User: The target is a DUF7344 domain-containing protein from Halobacteria: MERISESPRSALRATTMQRTTDSASLDSMFDALRDPYRRRILTAISDHNPRDINEFTRNKFASISGDEDDPEQLELQLHHSHLPKLVEKGYIDWNHEAQTIRRGSNFDDIAPLLELIDDHADELPAEWP

The starting nanobody, numbered sequentially along its chain, is: EVQLVESGGGVVQPGGSLRLSCAASGFTFDFYIMHWVRQAPGKGPEWVSSISLIGSRKLYADSVKGRFTISRDNSKNTLYLQMNSLRPEDTALYYCARTRRGSGVRGEDLGAFDYSSQGTLVTVSS

Co-folded model of the target and the binder:
Amino acid sequence: MERISESPRSALRATTMQRTTDSASLDSMFDALRDPYRRRILTAISDHNPRDINEFTRNKFASISGDEDDPEQLELQLHHSHLPKLVEKGYIDWNHEAQTIRRGSNFDDIAPLLELIDDHADELPAEWP
Amino acid sequence: EVQLVESGGGVVQPGGSLRLSCAASGFTFDFYIMHWVRQAPGKGPEWVSSISLIGSRKLYADSVKGRFTISRDNSKNTLYLQMNSLRPEDTALYYCARTRRGSGVRGEDLGAFDYSSQGTLVTVSS
């Protein structure tokens, strides 16, 4: 009497990992877009890639947010909140040694939403991105 | 200081092509809707084309649709207009402009621009 055994654990693990990342969900995409710094990061790397992280802490993006009076607080938020969140979702890849970011493996999940919003850029509030 | 500097104008025969460039400095180019405008001799300004921030939306005047292509390279802070199948009626001073952020108006509304370049002359003649 011979048994044929299957390995359901591999199939279960693959399904579980897909669901726990959830980078294609609308909730994940809108969570990424709720913060002006994250919107600006995603808009910037949509156009060209890679980008130096210093572009987001120095003068180019900081003066738009109204946080320009405390550049050290902005840098802490970027390194400890915004960049880690986008990396966790897979929307960006962060090269810590080079201090650059680029489009991540899941960027294609949010890219259509960014393009849809850009398609209506002339209708958006002044704060966009 | 905001600056927009265009180049690429010249004299071309009917049916020819030209590519205009507009180099931007002094502002965050990535975050502005950009436009091309032309002014023919003895006429008022005419909106030609507009492009959104990352280029997902491109708009054209009916008179240039299918012949002109707007594009941008945000890494170079540069706006472009590729002009094909040129006609004598395309003869004009061409300049680039940016929209005030949050203006919300279509590119046809020339009053929504807060900065424009001085222009480059395009002459289409035999």
């Amino acid at each position: 009497m011979e048994r044929i055994s299957e390995s359901p654990r591999s199939a279960l693990r693959a399904t579980t990992m897909q669901r726990t990342t959830d980078s294609a969900s609308l909730d994940s995409m809108f969570d990424a877009l709720r913060d002006p710094y994250r919107r600006r990061i995603l808009t910037a790397i949509s156009d060209h890639n890679p980008r130096d992280i210093n572009e987001f802490t120095r003068n180019k993006f900081a003066s738009i947010s109204g946080d320009e009076d405390d550049p050290e607080q902005l840098e802490l938020q970027l390194h400890h909140s915004h960049l880690p969140k986008l990396v966790e979702k897979g929307y960006i890849d962060w090269n810590h040694e080079a201090q650059t970011i680029r489009r991540g493996s899941n960027f294609d999940d949010i890219a259509p939403l960014l393009e849809l919003i850009d398609d209506h850029a002339d209708e958006l509030p002044a704060e966009w991105p | 200081e905001v600056q927009l500097v265009e180049s690429g104008g010249g004299v071309v025969q009917p049916g020819g092509s030209l590519r205009l460039s507009c180099a931007a400095s002094g502002f965050t180019f990535d975050f502005y809707i950009m436009h091309w405008v032309r002014q023919a001799p003895g006429k008022g300004p005419e909106w030609v084309s507009s492009i959104s921030l990352i280029g997902s939306r491109k708009l054209y005047a009916d008179s240039v649709k299918g012949r002109f292509t707007i594009s941008r390279d945000n890494s170079k802070n540069t706006l472009y207009l590729q002009m094909n199948s040129l006609r004598p009626e395309d003869t004009a001073l061409y300049y680039c402009a940016r929209t005030r952020r949050g203006s919300g108006v279509r590119g046809e509304d020339l009053g929504a621009f807060d900065y424009s370049s001085q222009g480059t002359l395009v002459t289409v003649s035999s």

Expert: All structures and binding outcomes here are computed predictions, not assay measurements.

User: The binder's Leu53 and Ser56 both hydrogen-bond to target Asp118 through their backbones. Ser56 adds a side-chain bond and rests against target Glu115 and Asp118. Is Leu53Val with Ser56Phe expected to enhance or reduce affinity?

Expert: It is expected to reduce it. Val53 gains contact with target Pro129, and Phe56 keeps the packing and backbone bond. The likely cost is the serine hydroxyl's bond to Asp118, though the paired edits cannot be separated.

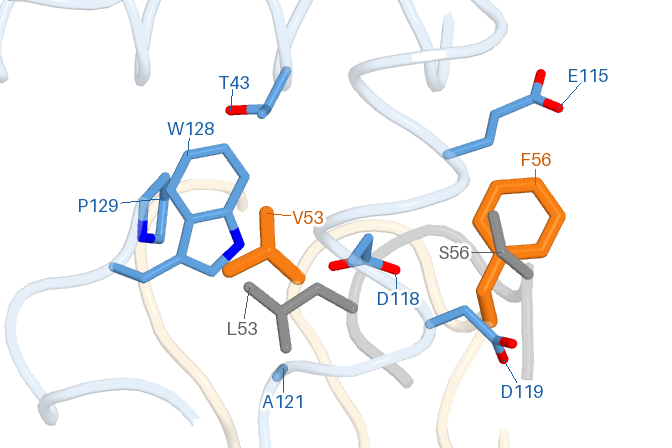
Leu53Val and Ser56Phe are shown with old side chains gray, new ones orange, and target residues, including Glu115, Asp118 and Pro129, blue. Dashes in these pictures mark polar contacts in a single prediction; the text counts only contacts that most of the models share.

User: Binder Phe31 touches target Arg40, Phe61 and Pro129, while Ile33 touches target Ala121 and Asp122. If I introduce Phe31Met and Ile33Glu, does binding go down?

Expert: Yes, predicted binding drops sharply, and no reliable complex emerges. Losing the aromatic ring may loosen the packing, and Glu33 may repel Asp122.

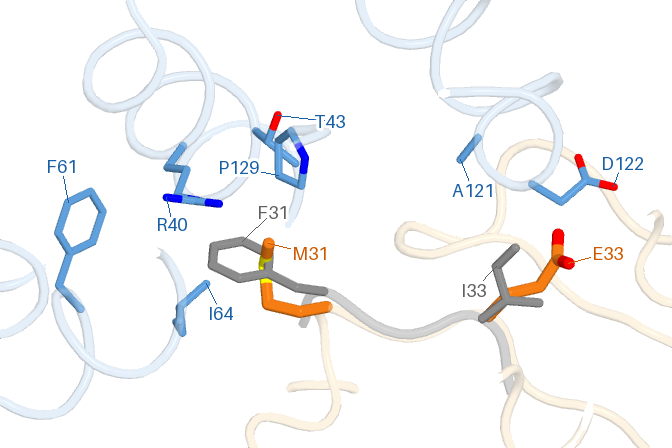
Phe31Met and Ile33Glu appear with target Arg40, Phe61, Asp122 and Pro129.

User: Binder Ser52 hydrogen-bonds to target Asp118. Would a variant with Ser52Gly and Ile33Phe bind more weakly than the template, or more strongly?

Expert: Far more weakly, the predictions say, with no dependable pose. Glycine has no hydroxyl to offer, and phenylalanine may crowd the target helix at Ala121.

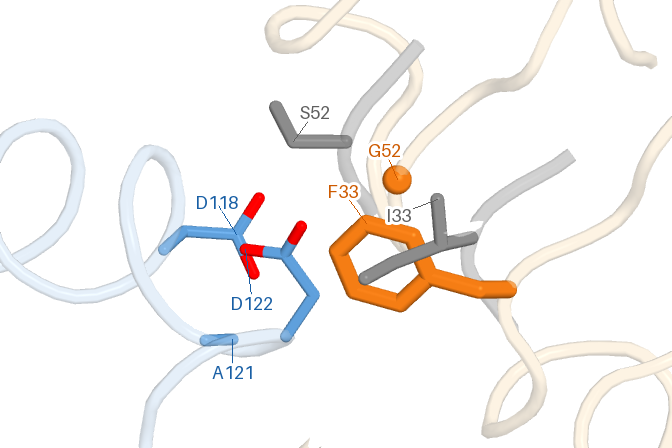
Ile33Phe and Ser52Gly appear with target Asp118, Ala121 and Asp122.

User: Binder Thr28 hydrogen-bonds to the backbone of target Lys60. Claim: Thr28Lys with Ile33Lys binds better than the template. Agree or disagree?

Expert: Disagree; predicted binding is about equal. Lys28 lies against target Phe61, and Lys33 forms a salt bridge with target Asp122. Losses may offset these gains, including Thr28's bond and the salt bridge from binder Asp30 to target Arg51. The template stays.

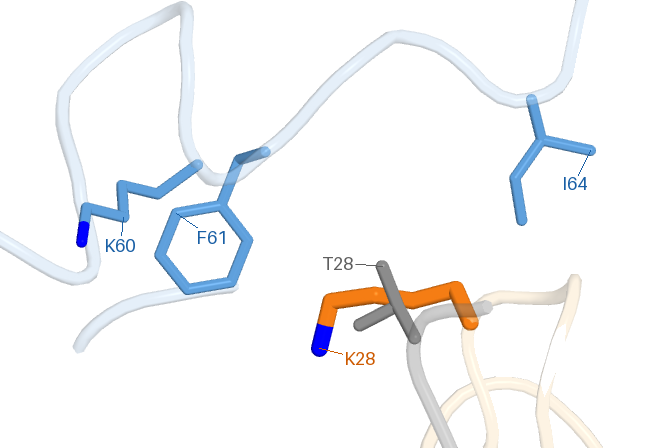
Thr28Lys is shown with target Lys60, Phe61 and Ile64.

User: Ile33Ala trims the side chain touching target Ala121, and Leu53Gly alters a residue whose backbone bonds to target Asp118. Should the pair enhance or reduce affinity?

Expert: A large reduction is expected, and the binder cannot be placed with confidence. Glycine may make the CDR2 loop too flexible to hold its backbone around Asp118.

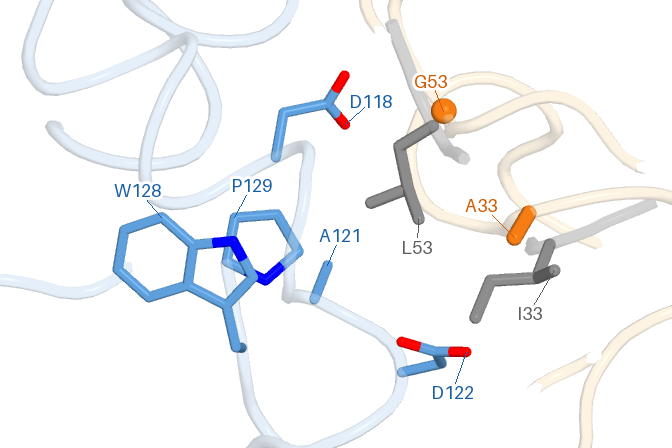
Ile33Ala and Leu53Gly appear with target Asp118, Ala121 and Pro129.

User: Binder Ile54 touches target Ser46 and Asp118, with a backbone bond to the latter. If I introduce Ile54Asn along with Thr28Ile, does binding go down?

Expert: Yes, it falls steeply in the prediction, leaving no trustworthy pose. Polar asparagine may be a poor substitute for isoleucine's packing, and Ile28 cannot make threonine's hydrogen bond.

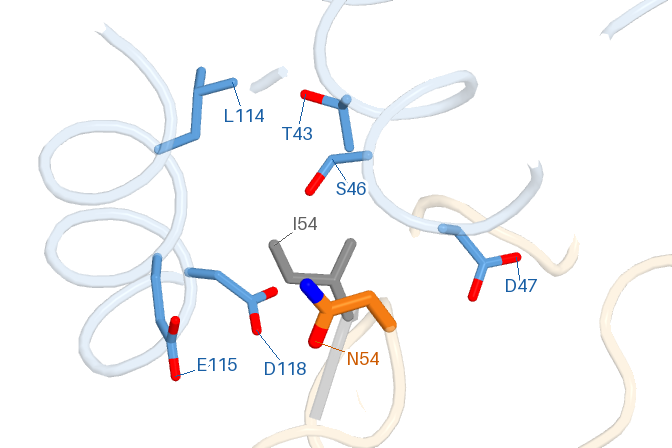
Ile54Asn is shown with target Ser46, Asp47 and Asp118.

User: Phe31His changes the ring beside target Arg40, and Ser52Asp replaces a hydroxyl bonded to target Asp118. Would this variant bind more weakly or more strongly?

Expert: Much more weakly, by prediction. There is no reliable structure to inspect, but Asp52 would plausibly face a like charge, and histidine offers a smaller, more polar ring.

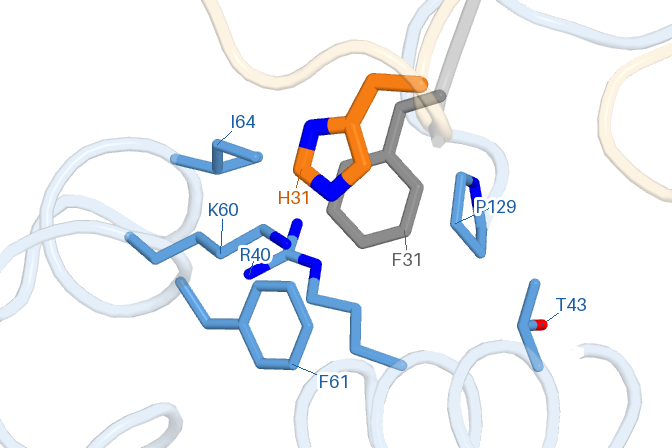
Phe31His, overlaid on the template's pose, appears with target Arg40, Phe61 and Pro129.

User: Binder Ile54 and Ser56 both sit against target Asp118. Claim: Ile54Lys with Ser56Arg beats the template. Agree or disagree?

Expert: Disagree; it is predicted to bind far worse, with no settled pose. Although positive charges complement this acidic helix, long, flexible side chains probably cannot reproduce the close packing and hydroxyl bond.

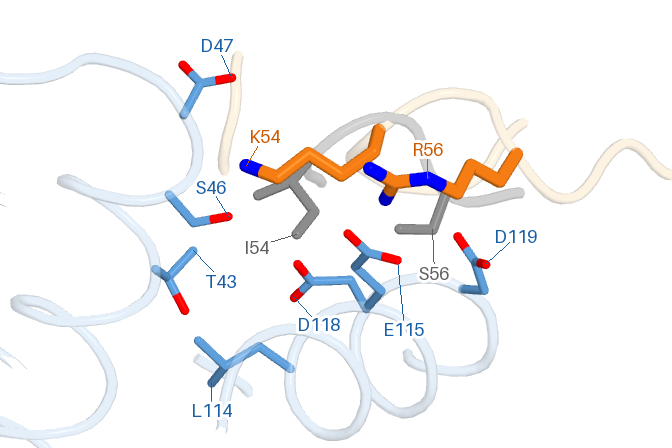
Ile54Lys and Ser56Arg appear with target Asp47, Glu115, Asp118 and Asp119.

User: Take Ile33Ala again, now with Leu53Ile at the backbone contact to target Asp118. Is that expected to be enhancing or reducing?

Expert: It is expected to be neither, so the template stays. Ala33 makes no lasting contact, Ile53 keeps the backbone bond, and binder Arg106 gains bonds to target His120 and Glu123. Since Ala33 is tolerated here, glycine at 53 probably explains the earlier drop.

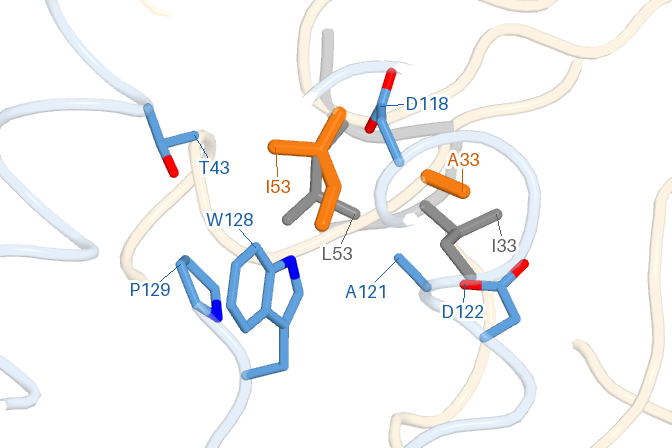
Ile33Ala and Leu53Ile appear with target Asp118, Ala121 and Pro129.

User: Binder Ser52 and Leu53 both bond to target Asp118. If I introduce Ser52Leu and Leu53Met, does binding go down?

Expert: Yes, modelled binding drops. Met53 keeps its backbone bond, while Leu52 touches target Asp118 and Asp119 without hydrogen-bonding. Binder Gly55 and Ser56 lose their backbone bonds to Asp118, suggesting that added bulk displaces the loop.

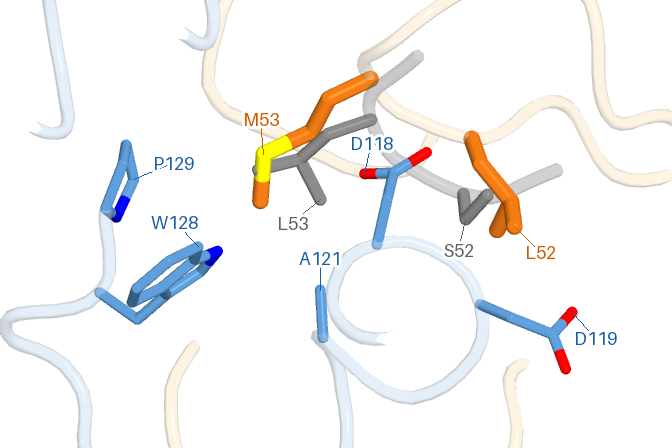
Ser52Leu and Leu53Met appear with target Asp118, Asp119 and Ala121.

User: Phe31Ile removes the ring touching target Arg40 and Pro129, and Ile54Asn again alters the contact with target Ser46. Is this variant weaker or stronger?

Expert: It is predicted to be far weaker, without a convincing pose. Both Asn54 variants fare badly, as does each Phe31 replacement so far, so either edit could be responsible.

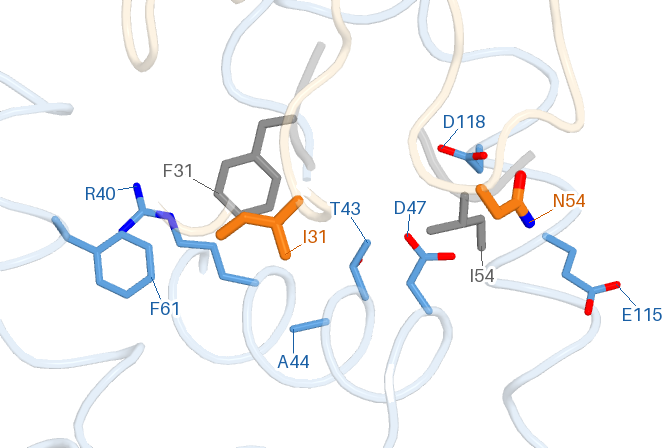
Phe31Ile and Ile54Asn appear with target Arg40, Asp47, Phe61 and Asp118.

User: Binder Ile33 touches target Asp122, and Ser56 bonds to target Asp118. Claim: Ile33Arg with Ser56Asn makes a better binder. Agree or disagree?

Expert: Disagree; computed binding is worse. Arg33 forms a salt bridge with Asp122, but Asn56 only grazes the target, and binder Gly55 loses its bond to Asp118. The added charge pairing apparently cannot make up for a looser loop.

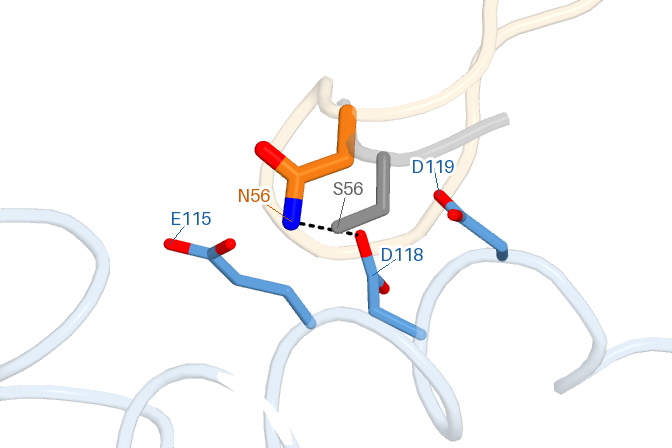
Ser56Asn is shown with target Glu115, Asp118 and Asp119.

User: Binder Thr28 bonds to target Lys60, and Ser52 to target Asp118. Is Thr28Asp with Ser52Thr expected to enhance or reduce affinity?

Expert: It is expected to enhance it, and this variant becomes the template. Thr52 keeps the hydrogen bond and also reaches target Ala121. Asp28 only brushes Lys60, while binder Phe31 trades target Phe61 for Thr43. Threonine's extra methyl plausibly improves the fit, though neither edit is tested alone.

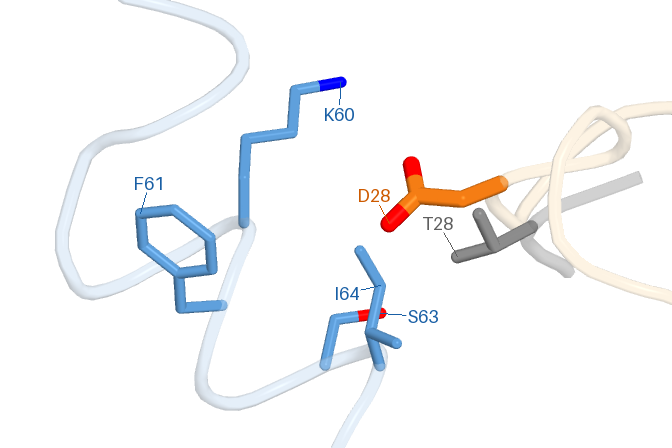
Thr28Asp is shown with target Lys60, Phe61 and Ile64.

User: Binder Asp30 forms a salt bridge with target Arg51, while framework Phe113 has no stable target contact. If I add Asp30Glu and Phe113Leu, does binding go down?

Expert: No, predicted binding goes up, and both edits join the template. Glu30 keeps the bridge, despite lying near negatively charged target Glu55, and Leu113 has no stable contact either. These contacts do not explain the gain.

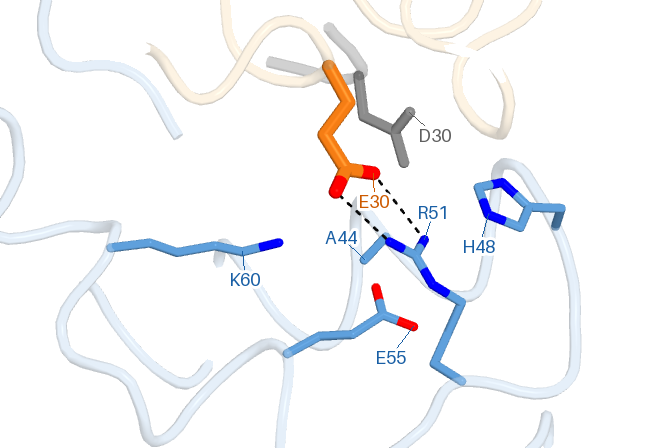
Asp30Glu is shown with target His48, Arg51 and Glu55.

User: Binder Phe31 now nestles among target Arg40, Thr43, Ala44, Ile64 and Pro129, and binder Thr52 bonds to target Asp118. Would Phe31Ala with Thr52Val bind more weakly or more strongly?

Expert: Far more weakly, according to the prediction. Ala31 retains only Pro129. Val52 packs as threonine does but lacks its hydrogen bond, and binder Gly55 loses its bond too. New salt bridges from binder Asp28 and Glu30 to Arg40 seem unable to replace the ring and hydroxyl.

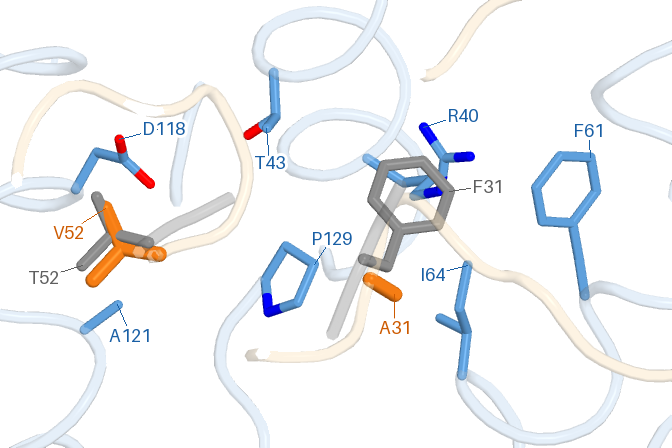
Phe31Ala and Thr52Val appear with target Arg40, Asp118, Ala121 and Pro129.

User: Which design ranks highest overall?

Expert: The template carrying Thr28Asp, Asp30Glu, Ser52Thr and Phe113Leu, which has a confidently modelled interface and is predicted to bind far better than the start: EVQLVESGGGVVQPGGSLRLSCAASGFDFEFYIMHWVRQAPGKGPEWVSSITLIGSRKLYADSVKGRFTISRDNSKNTLYLQMNSLRPEDTALYYCARTRRGSGVRGEDLGALDYSSQGTLVTVSS

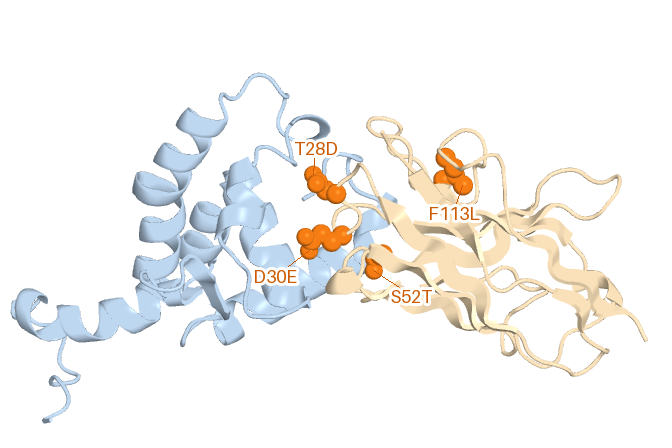
The final complex shows the target in pale blue and the binder in pale orange, with side chains that differ from the start as orange spheres.

User: What does this target want from a binder?

Expert: The predictions favor a loop at binder positions 52 to 56 that surrounds target Asp118 with hydrogen bonds. That suggests a small hydroxyl side chain at 52, with threonine in the best design, leucine or isoleucine at 53, isoleucine at 54 and serine at 56. They also favor phenylalanine at 31, packed among target Arg40, Ile64 and Pro129, and an acidic residue at 30 facing target Arg51. Positions 28 and 33 appear more tolerant.

Because every edit comes paired, what to avoid is an inference: losing the ring at 31 or the hydroxyls at 52 and 56, glycine at 53, and polar or charged residues at 54. Extra salt bridges elsewhere do not restore predicted binding in variants that give up those hydroxyls.